The target is a bacterial multi-ubiquitin domain-containing protein.

Target sequence: MAVEKDIEVEVWVNDKPVVLRGVRQTGASIKQAAITEGVRIDEDFVLSIELGGGRTKLVGDDDEVVVRAGERFLAIENDDNS

Starting binder sequence: MIDKEQFMKNIEQIREFVEENGLDLKEALEKLDKLYEKVRESNDDEELEKYWDEFVDIYEEVEEAYEN

A model of the two together, with the target as the first chain:
């Protein structure tokens, strides 16, 4: 639809779909979008991108990321008090 | 890794954006049409990631044209 100004890139955060507006995001903006869409995280969670083969890469709040359609992120509680 | 259905939808969104705003980006539209077909036909994740990088370049060209 031509009415939307930015492309909508759908990604996964903790296996839930999250729609991002635009391809250039930050760790903070990805988490905020996930929170807005009802994913049970907060801004203090640690975000990582899944690279395949069991590998992950941390995405800091201020780190810029070019997101890809269907990309998978994990947002995990920051401290180890479980 | 790349979601082909979403990728194809994103290409359509940019194509529609160019047309609805009357942008004179004939070459970019041709590139988008070719890229759409390549994505539809591909089943190789590495190939699709390369196509996504091409898409981002086109998307940024369109964005720049709109803002200037």
């Amino acid at each position: 639809m031509a009415v939307e100004k930015d492309i909508e890139v759908e990604v996964w955060v903790n296996d839930k779909p999250v729609v991002l507006r635009g391809v250039r995001q930050t760790g903070a903006s990805i988490k905020q979008a996930a929170i807005t869409e009802g994913v049970r995280i907060d801004e203090d969670f640690v975000l990582s991108i899944e690279l395949g083969g069991g590998r992950t890469k941390l995405v800091g709040d201020d780190d810029e990321v070019v997101v890809r359609a269907g990309e998978r992120f994990l947002a995990i509680e920051n401290d180890d008090n479980s | 890794m790349i979601d082909k259905e979403q990728f194809m939808k994103n290409i359509e969104q940019i194509r529609e954006f160019v047309e609805e705003n009357g942008l004179d980006l004939k070459e970019a539209l041709e590139k988008l049409d070719k890229l759409y077909e390549k994505v539809r036909e591909s089943n190789d994740d590495e190939e699709l990631e390369k196509y996504w990088d091409e898409f981002v370049d086109i998307y940024e060209e369109v964005e720049e044209a709109y803002e200037n």

All structures and outcomes here are computed predictions, and none has been tested by experiment.

## Mutant 1

How does the starting binder respond to I2R in its N-terminal loop, together with Q6M and E20R in helix 1?

Prediction: The effect is negative, so the starting design remains the incumbent. R20 gains a salt bridge with target D6, but position 2 stops packing against target R68, and M6 cannot make glutamine's hydrogen bond to the backbone of target E8. Binder D3 also loses its backbone hydrogen bond with target A69. These losses may outweigh the new bridge, though no single substitution can be blamed.

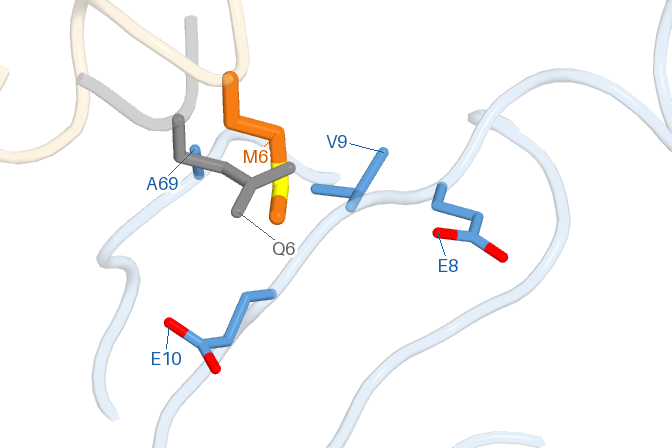
Q6M near target E8, V9, E10 and A69, with the old side chain gray, the new one orange and target residues blue. Only one of the repeated predictions is pictured each time, with dashes for its possible hydrogen bonds; some don't hold up in repeat predictions, and the text doesn't count them.

## Mutant 2

What does W52L do in helix 3?

Prediction: It brings a large loss and is dropped. The incumbent's tryptophan lies against target V67, R68 and A69 and hydrogen bonds to the V67 backbone. Leucine has neither the broad ring nor a side-chain donor, which may explain why the mutant cannot be placed reliably on the target.

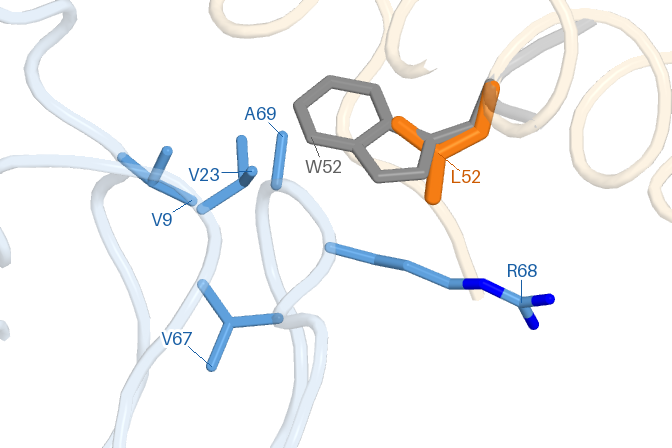
W52L laid onto the incumbent's pose, with target V9, V23, V67, R68 and A69.

## Mutant 3

What follows when E49Y puts an aromatic ring in helix 3?

Prediction: Little changes, and the incumbent stays. Tyrosine gives up the salt bridge with target R68 but still packs against that residue, while binder Q13 gains hydrogen bonds to the backbone of target E4 and D6. The bridge appears dispensable, or its loss is offset.

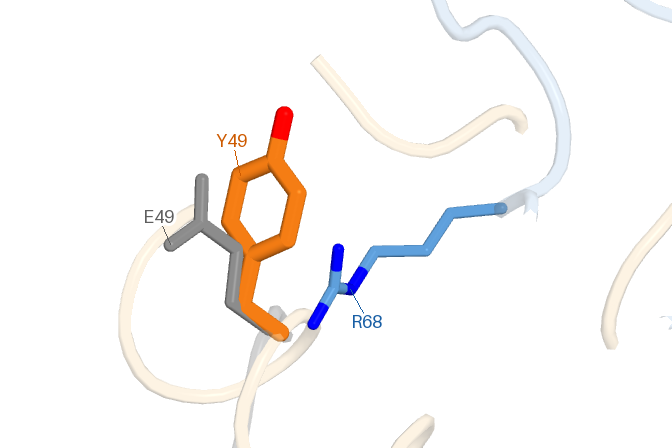
E49Y beside target R68.

## Mutant 4

What if E49K reverses the charge at the same position?

Prediction: The effect is again neutral, and E49 is retained. Lysine rests against target R68 even though both are positive. Glutamate, tyrosine and lysine all keep this packing, suggesting that charge matters little here.

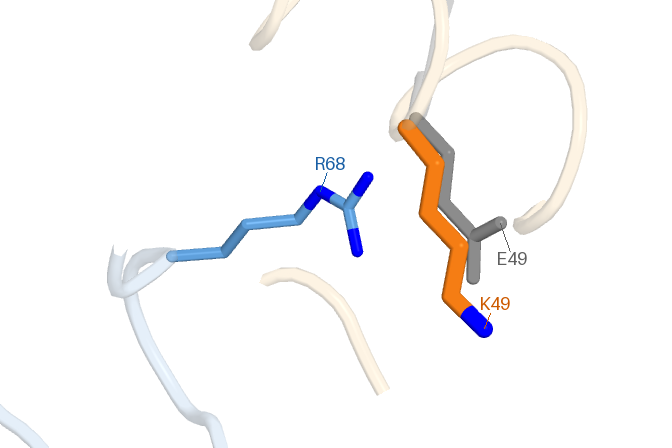
E49K beside target R68.

## Mutant 5

How does the binder fare with Q6L in helix 1 plus V56Y and E60F in helix 3?

Prediction: The gain is large, and this mutant becomes the incumbent. Where valine met only target V66, Y56 spans V23, V66 and V67 and hydrogen bonds to the V67 backbone. F60 packs against target V23, and binder E63 takes over the salt bridge that E60 made with target R24. L6 leans on target E8 in place of a hydrogen bond.

The pose shifts, pairing binder K9 with target E8 and separating binder D3 from target A69. Fuller coverage of the target's nonpolar valines is a plausible reason for the predicted gain, but the three substitutions share the credit.

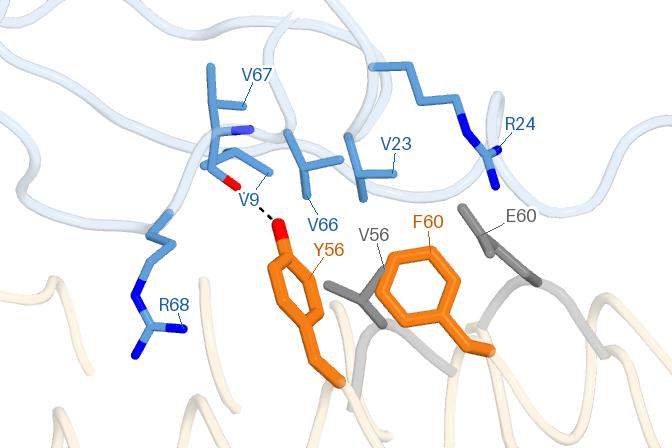
V56Y and E60F with target V9, V23, R24, V66, V67 and R68.

## Mutant 6

What comes of combining N10D in helix 1 with F55Y and Y66F in helix 3?

Prediction: The effect is strongly negative, and the incumbent stands. Its N10 packs against target I7 and hydrogen bonds to the target E8 backbone, its F55 grazes I7, and its Y66 bonds to the backbone of target M1. The mutant has no dependable pose. Removing the donors at positions 10 and 66 could be responsible, although their effects cannot be separated from that of F55Y.

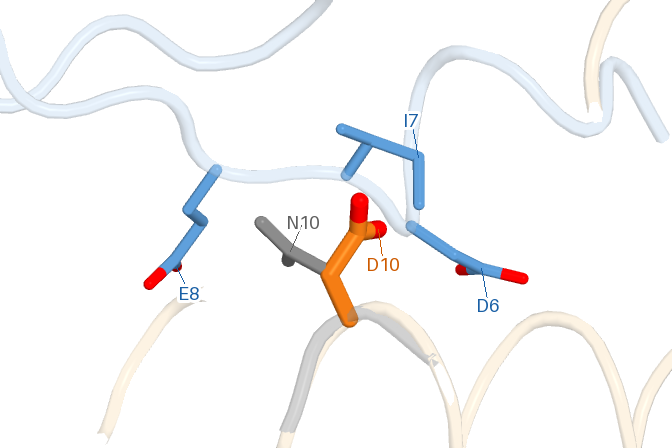
N10D laid onto the incumbent's pose, with target D6, I7 and E8.

## Mutant 7

What does N10H do alone in helix 1?

Prediction: A large loss results, so N10 stays. With histidine, the binder's position on the target becomes uncertain. Histidine can donate a hydrogen bond, but its bulkier ring probably cannot match the way asparagine fits beside target I7 while reaching the E8 backbone.

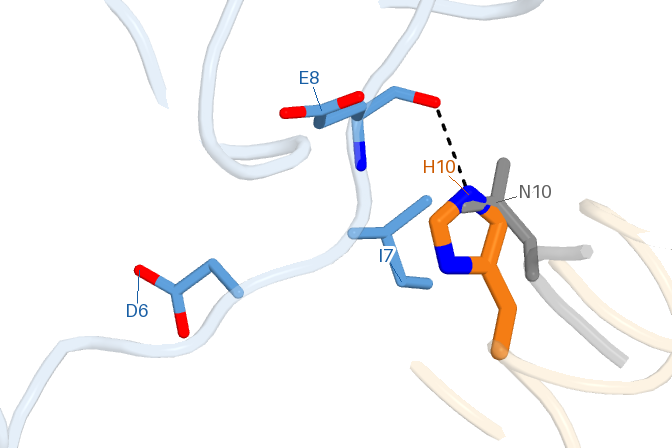
N10H near target D6, I7 and E8.

## Mutant 8

How does the incumbent respond to W52S in helix 3?

Prediction: The effect is negative, and tryptophan is kept. The ring covers target V9, R68 and A69, whereas serine only brushes R68. Binder Y56 also loses its packing with target V67, and binder Y59 with target I7. As with leucine, a smaller side chain seems unable to fill this site.

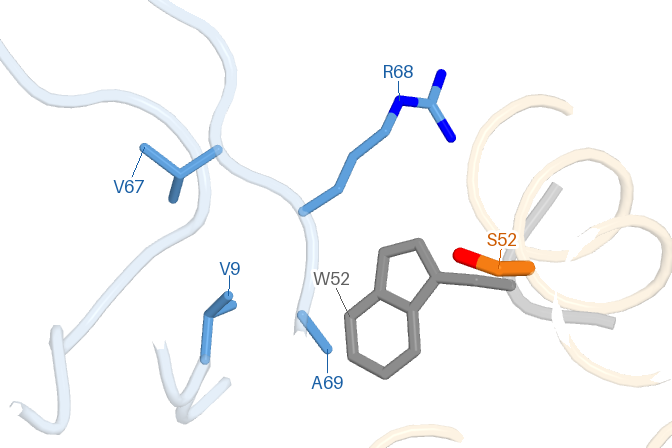
W52S with target V9, V67, R68 and A69.

## Mutant 9

What happens when Y59E places an acid in helix 3?

Prediction: The loss is large, and the mutant is set aside. Y59 contacts target V3, E4, I7 and V23 and hydrogen bonds to the E4 backbone. With glutamate, no reliable pose emerges, probably because the ring is gone and a negative charge faces nonpolar side chains and the acidic target E4.

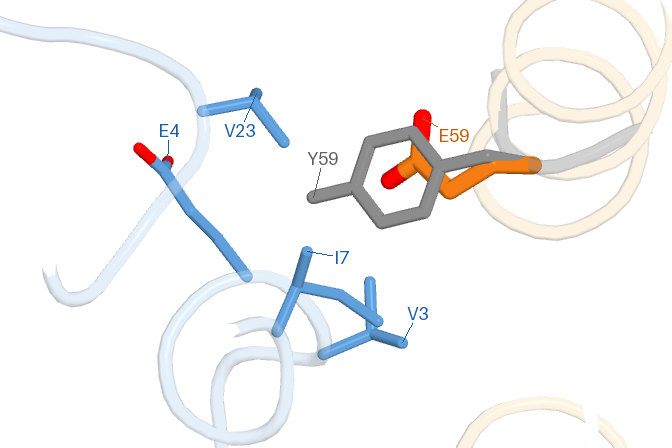
Y59E laid onto the incumbent's pose, with target V3, E4, I7 and V23.

## Mutant 10

What is the effect of F17V in helix 1?

Prediction: It is essentially neutral, and F17 remains. Valine packs against target V3 just as phenylalanine does, so a small nonpolar side chain appears sufficient for this contact.

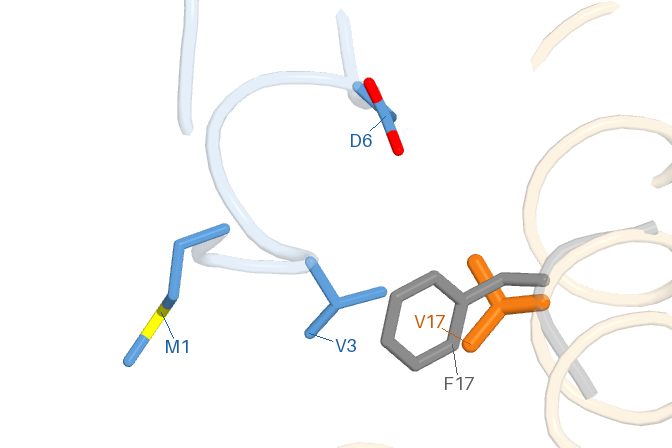
F17V near target M1, V3 and D6.

## Mutant 11

What does D3N do in the N-terminal loop?

Prediction: It yields a gain and joins the incumbent. Aspartate sits close to target E10, bringing two negative charges together. Asparagine is similar in size but neutral, and it both hydrogen bonds to E10 and packs against it. Turning a repulsion into a polar contact likely explains the predicted gain, which comes even though binder Y66 loses its bond to the backbone of target M1.

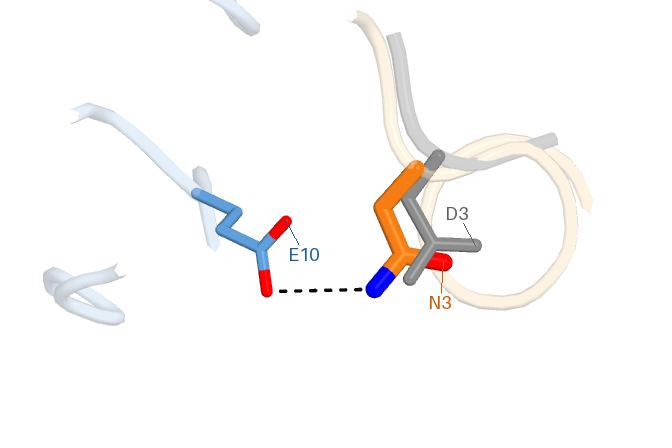
D3N beside target E10.

## Mutant 12

How do M1F and N3Y in the loop fare alongside E63G in helix 3?

Prediction: Together they cause a large loss, and none is kept. Y3 reaches target E10, W12, A69 and G70 and hydrogen bonds to W12, but the bond to E10 disappears. F1 loses the backbone hydrogen bond to target W12, and G63 cannot form the salt bridge with target R24. Glycine may also destabilize the helix, though each substitution's share is unknown.

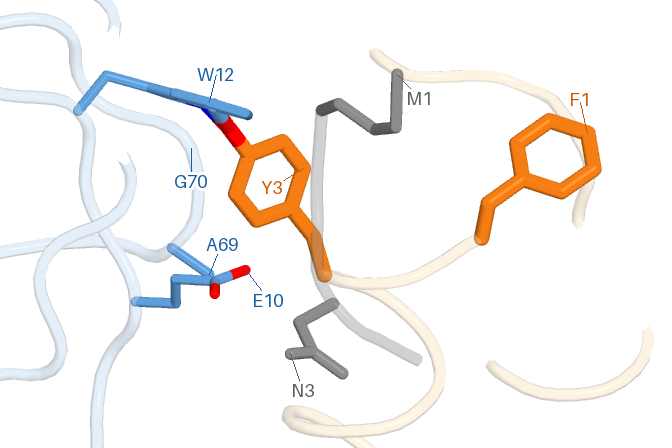
N3Y and M1F with target E10, W12, A69 and G70.

## Mutant 13

What if D53Q removes a charge from helix 3?

Prediction: There is no appreciable change, so D53 stays. The salt bridge with target R68 becomes a hydrogen bond to the same residue. A neutral polar partner apparently serves this arginine about as well as an acidic one.

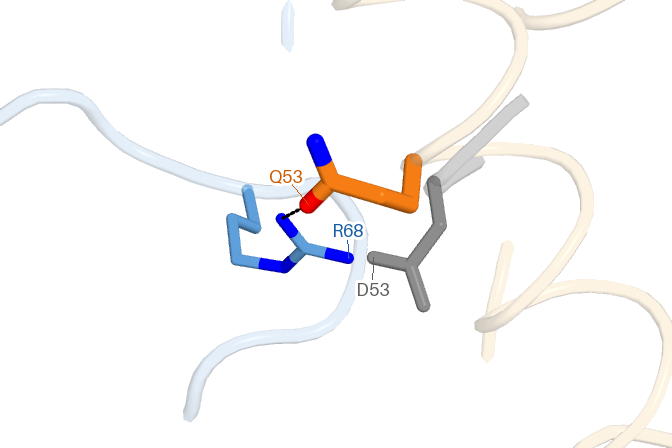
D53Q beside target R68.

## Mutant 14

How does I2M in the loop affect the design?

Prediction: The mutant is about level with the incumbent, which keeps I2. Both side chains rest on target A69, suggesting that this small nonpolar contact accepts a branched or an unbranched partner.

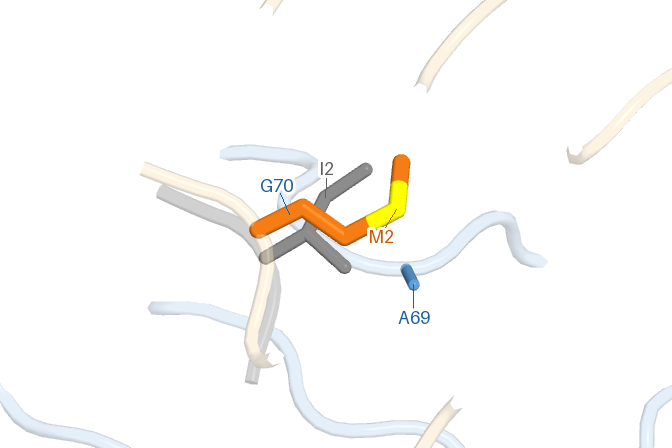
I2M near target A69 and G70.

## Mutant 15

What results from N3A in the loop with D53E and F55W in helix 3?

Prediction: The net effect is negative, leaving the incumbent in place. E53 preserves the salt bridge with target R68, and W55 packs against target I7 and V23, where phenylalanine only skimmed I7. However, A3 loses the hydrogen bond to target E10, and binder W52 loses its packing with target V9. The missing bond, or rearrangement around the larger ring, may outweigh the added packing.

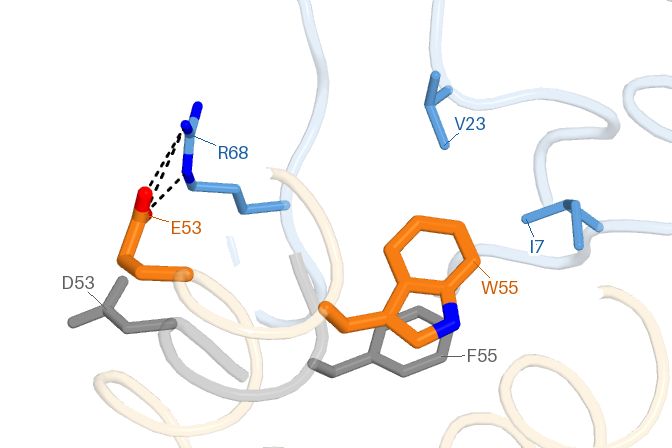
F55W and D53E with target I7, V23 and R68.

## Mutant 16

What does M1S do at the binder's N-terminus?

Prediction: The effect is positive, and this mutant is the new incumbent. Serine keeps the backbone hydrogen bond to target W12, so the local contacts do not explain the gain. Farther away, binder Y59 gains a hydrogen bond to the backbone of target E4 and binder E63 stops packing against target V3, perhaps reflecting a small adjustment in fit.

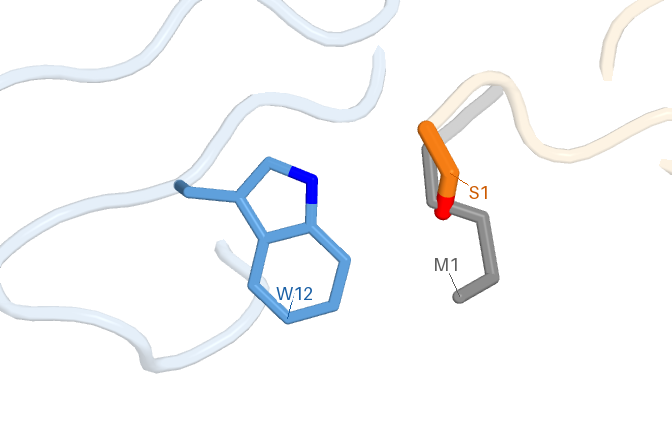
M1S beside target W12.

## Mutant 17

What happens when Q13Y in helix 1 accompanies W52Y and Y59M in helix 3?

Prediction: The combination is a loss, and the incumbent holds. Y13 gains packing and a hydrogen bond with target D6. Y52 bonds to the backbone of target A69 but no longer reaches V9. M59 still lies against target E4, I7 and V23, yet loses V3 and the bond to the E4 backbone. Binder S1 also loses its bond to target W12. Reduced coverage at positions 52 and 59 is a possible cause, consistent with the earlier single substitutions there.

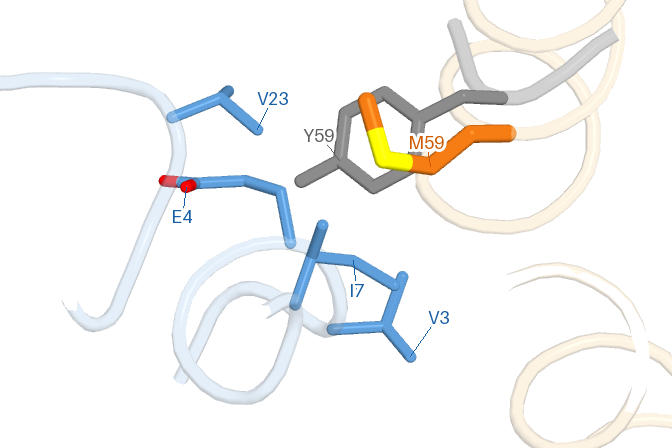
Y59M with target V3, E4, I7 and V23.

## What this target wants

The best design is mutant 16, which carries M1S, D3N, Q6L, V56Y and E60F. It shows a large predicted gain over the start, and its interface is modelled with confidence.

Final binder sequence: SINKELFMKNIEQIREFVEENGLDLKEALEKLDKLYEKVRESNDDEELEKYWDEFYDIYFEVEEAYEN

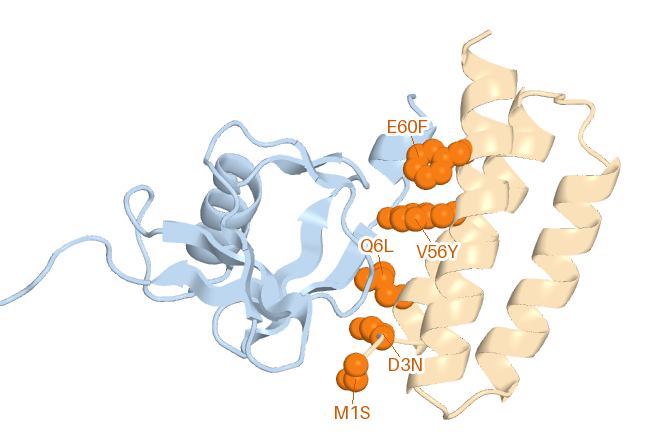
The final complex, with the target pale blue, the binder pale orange and side chains that differ from the start as orange spheres.

The predictions favor an aromatic face on helix 3, with W52 over target V9, R68 and A69, and Y59 over target V3, E4, I7 and V23. Binder Y56 and F60 extend that face across the target's valines, although their benefit is seen only together with L6. In helix 1, the preference is for the compact amide of N10, bonded to the target E8 backbone. In the loop, it is for serine at position 1 and a neutral asparagine at position 3, facing target E10.

Binder positions 2, 17, 49 and 53 tolerate the single substitutions tried, and neither salt bridge to target R68 appears essential on its own. The predictions argue against shrinking W52, replacing N10, or placing an acid at position 3 or 59. They also favor preserving established contacts, since several mutants add new ones and still end in a predicted loss.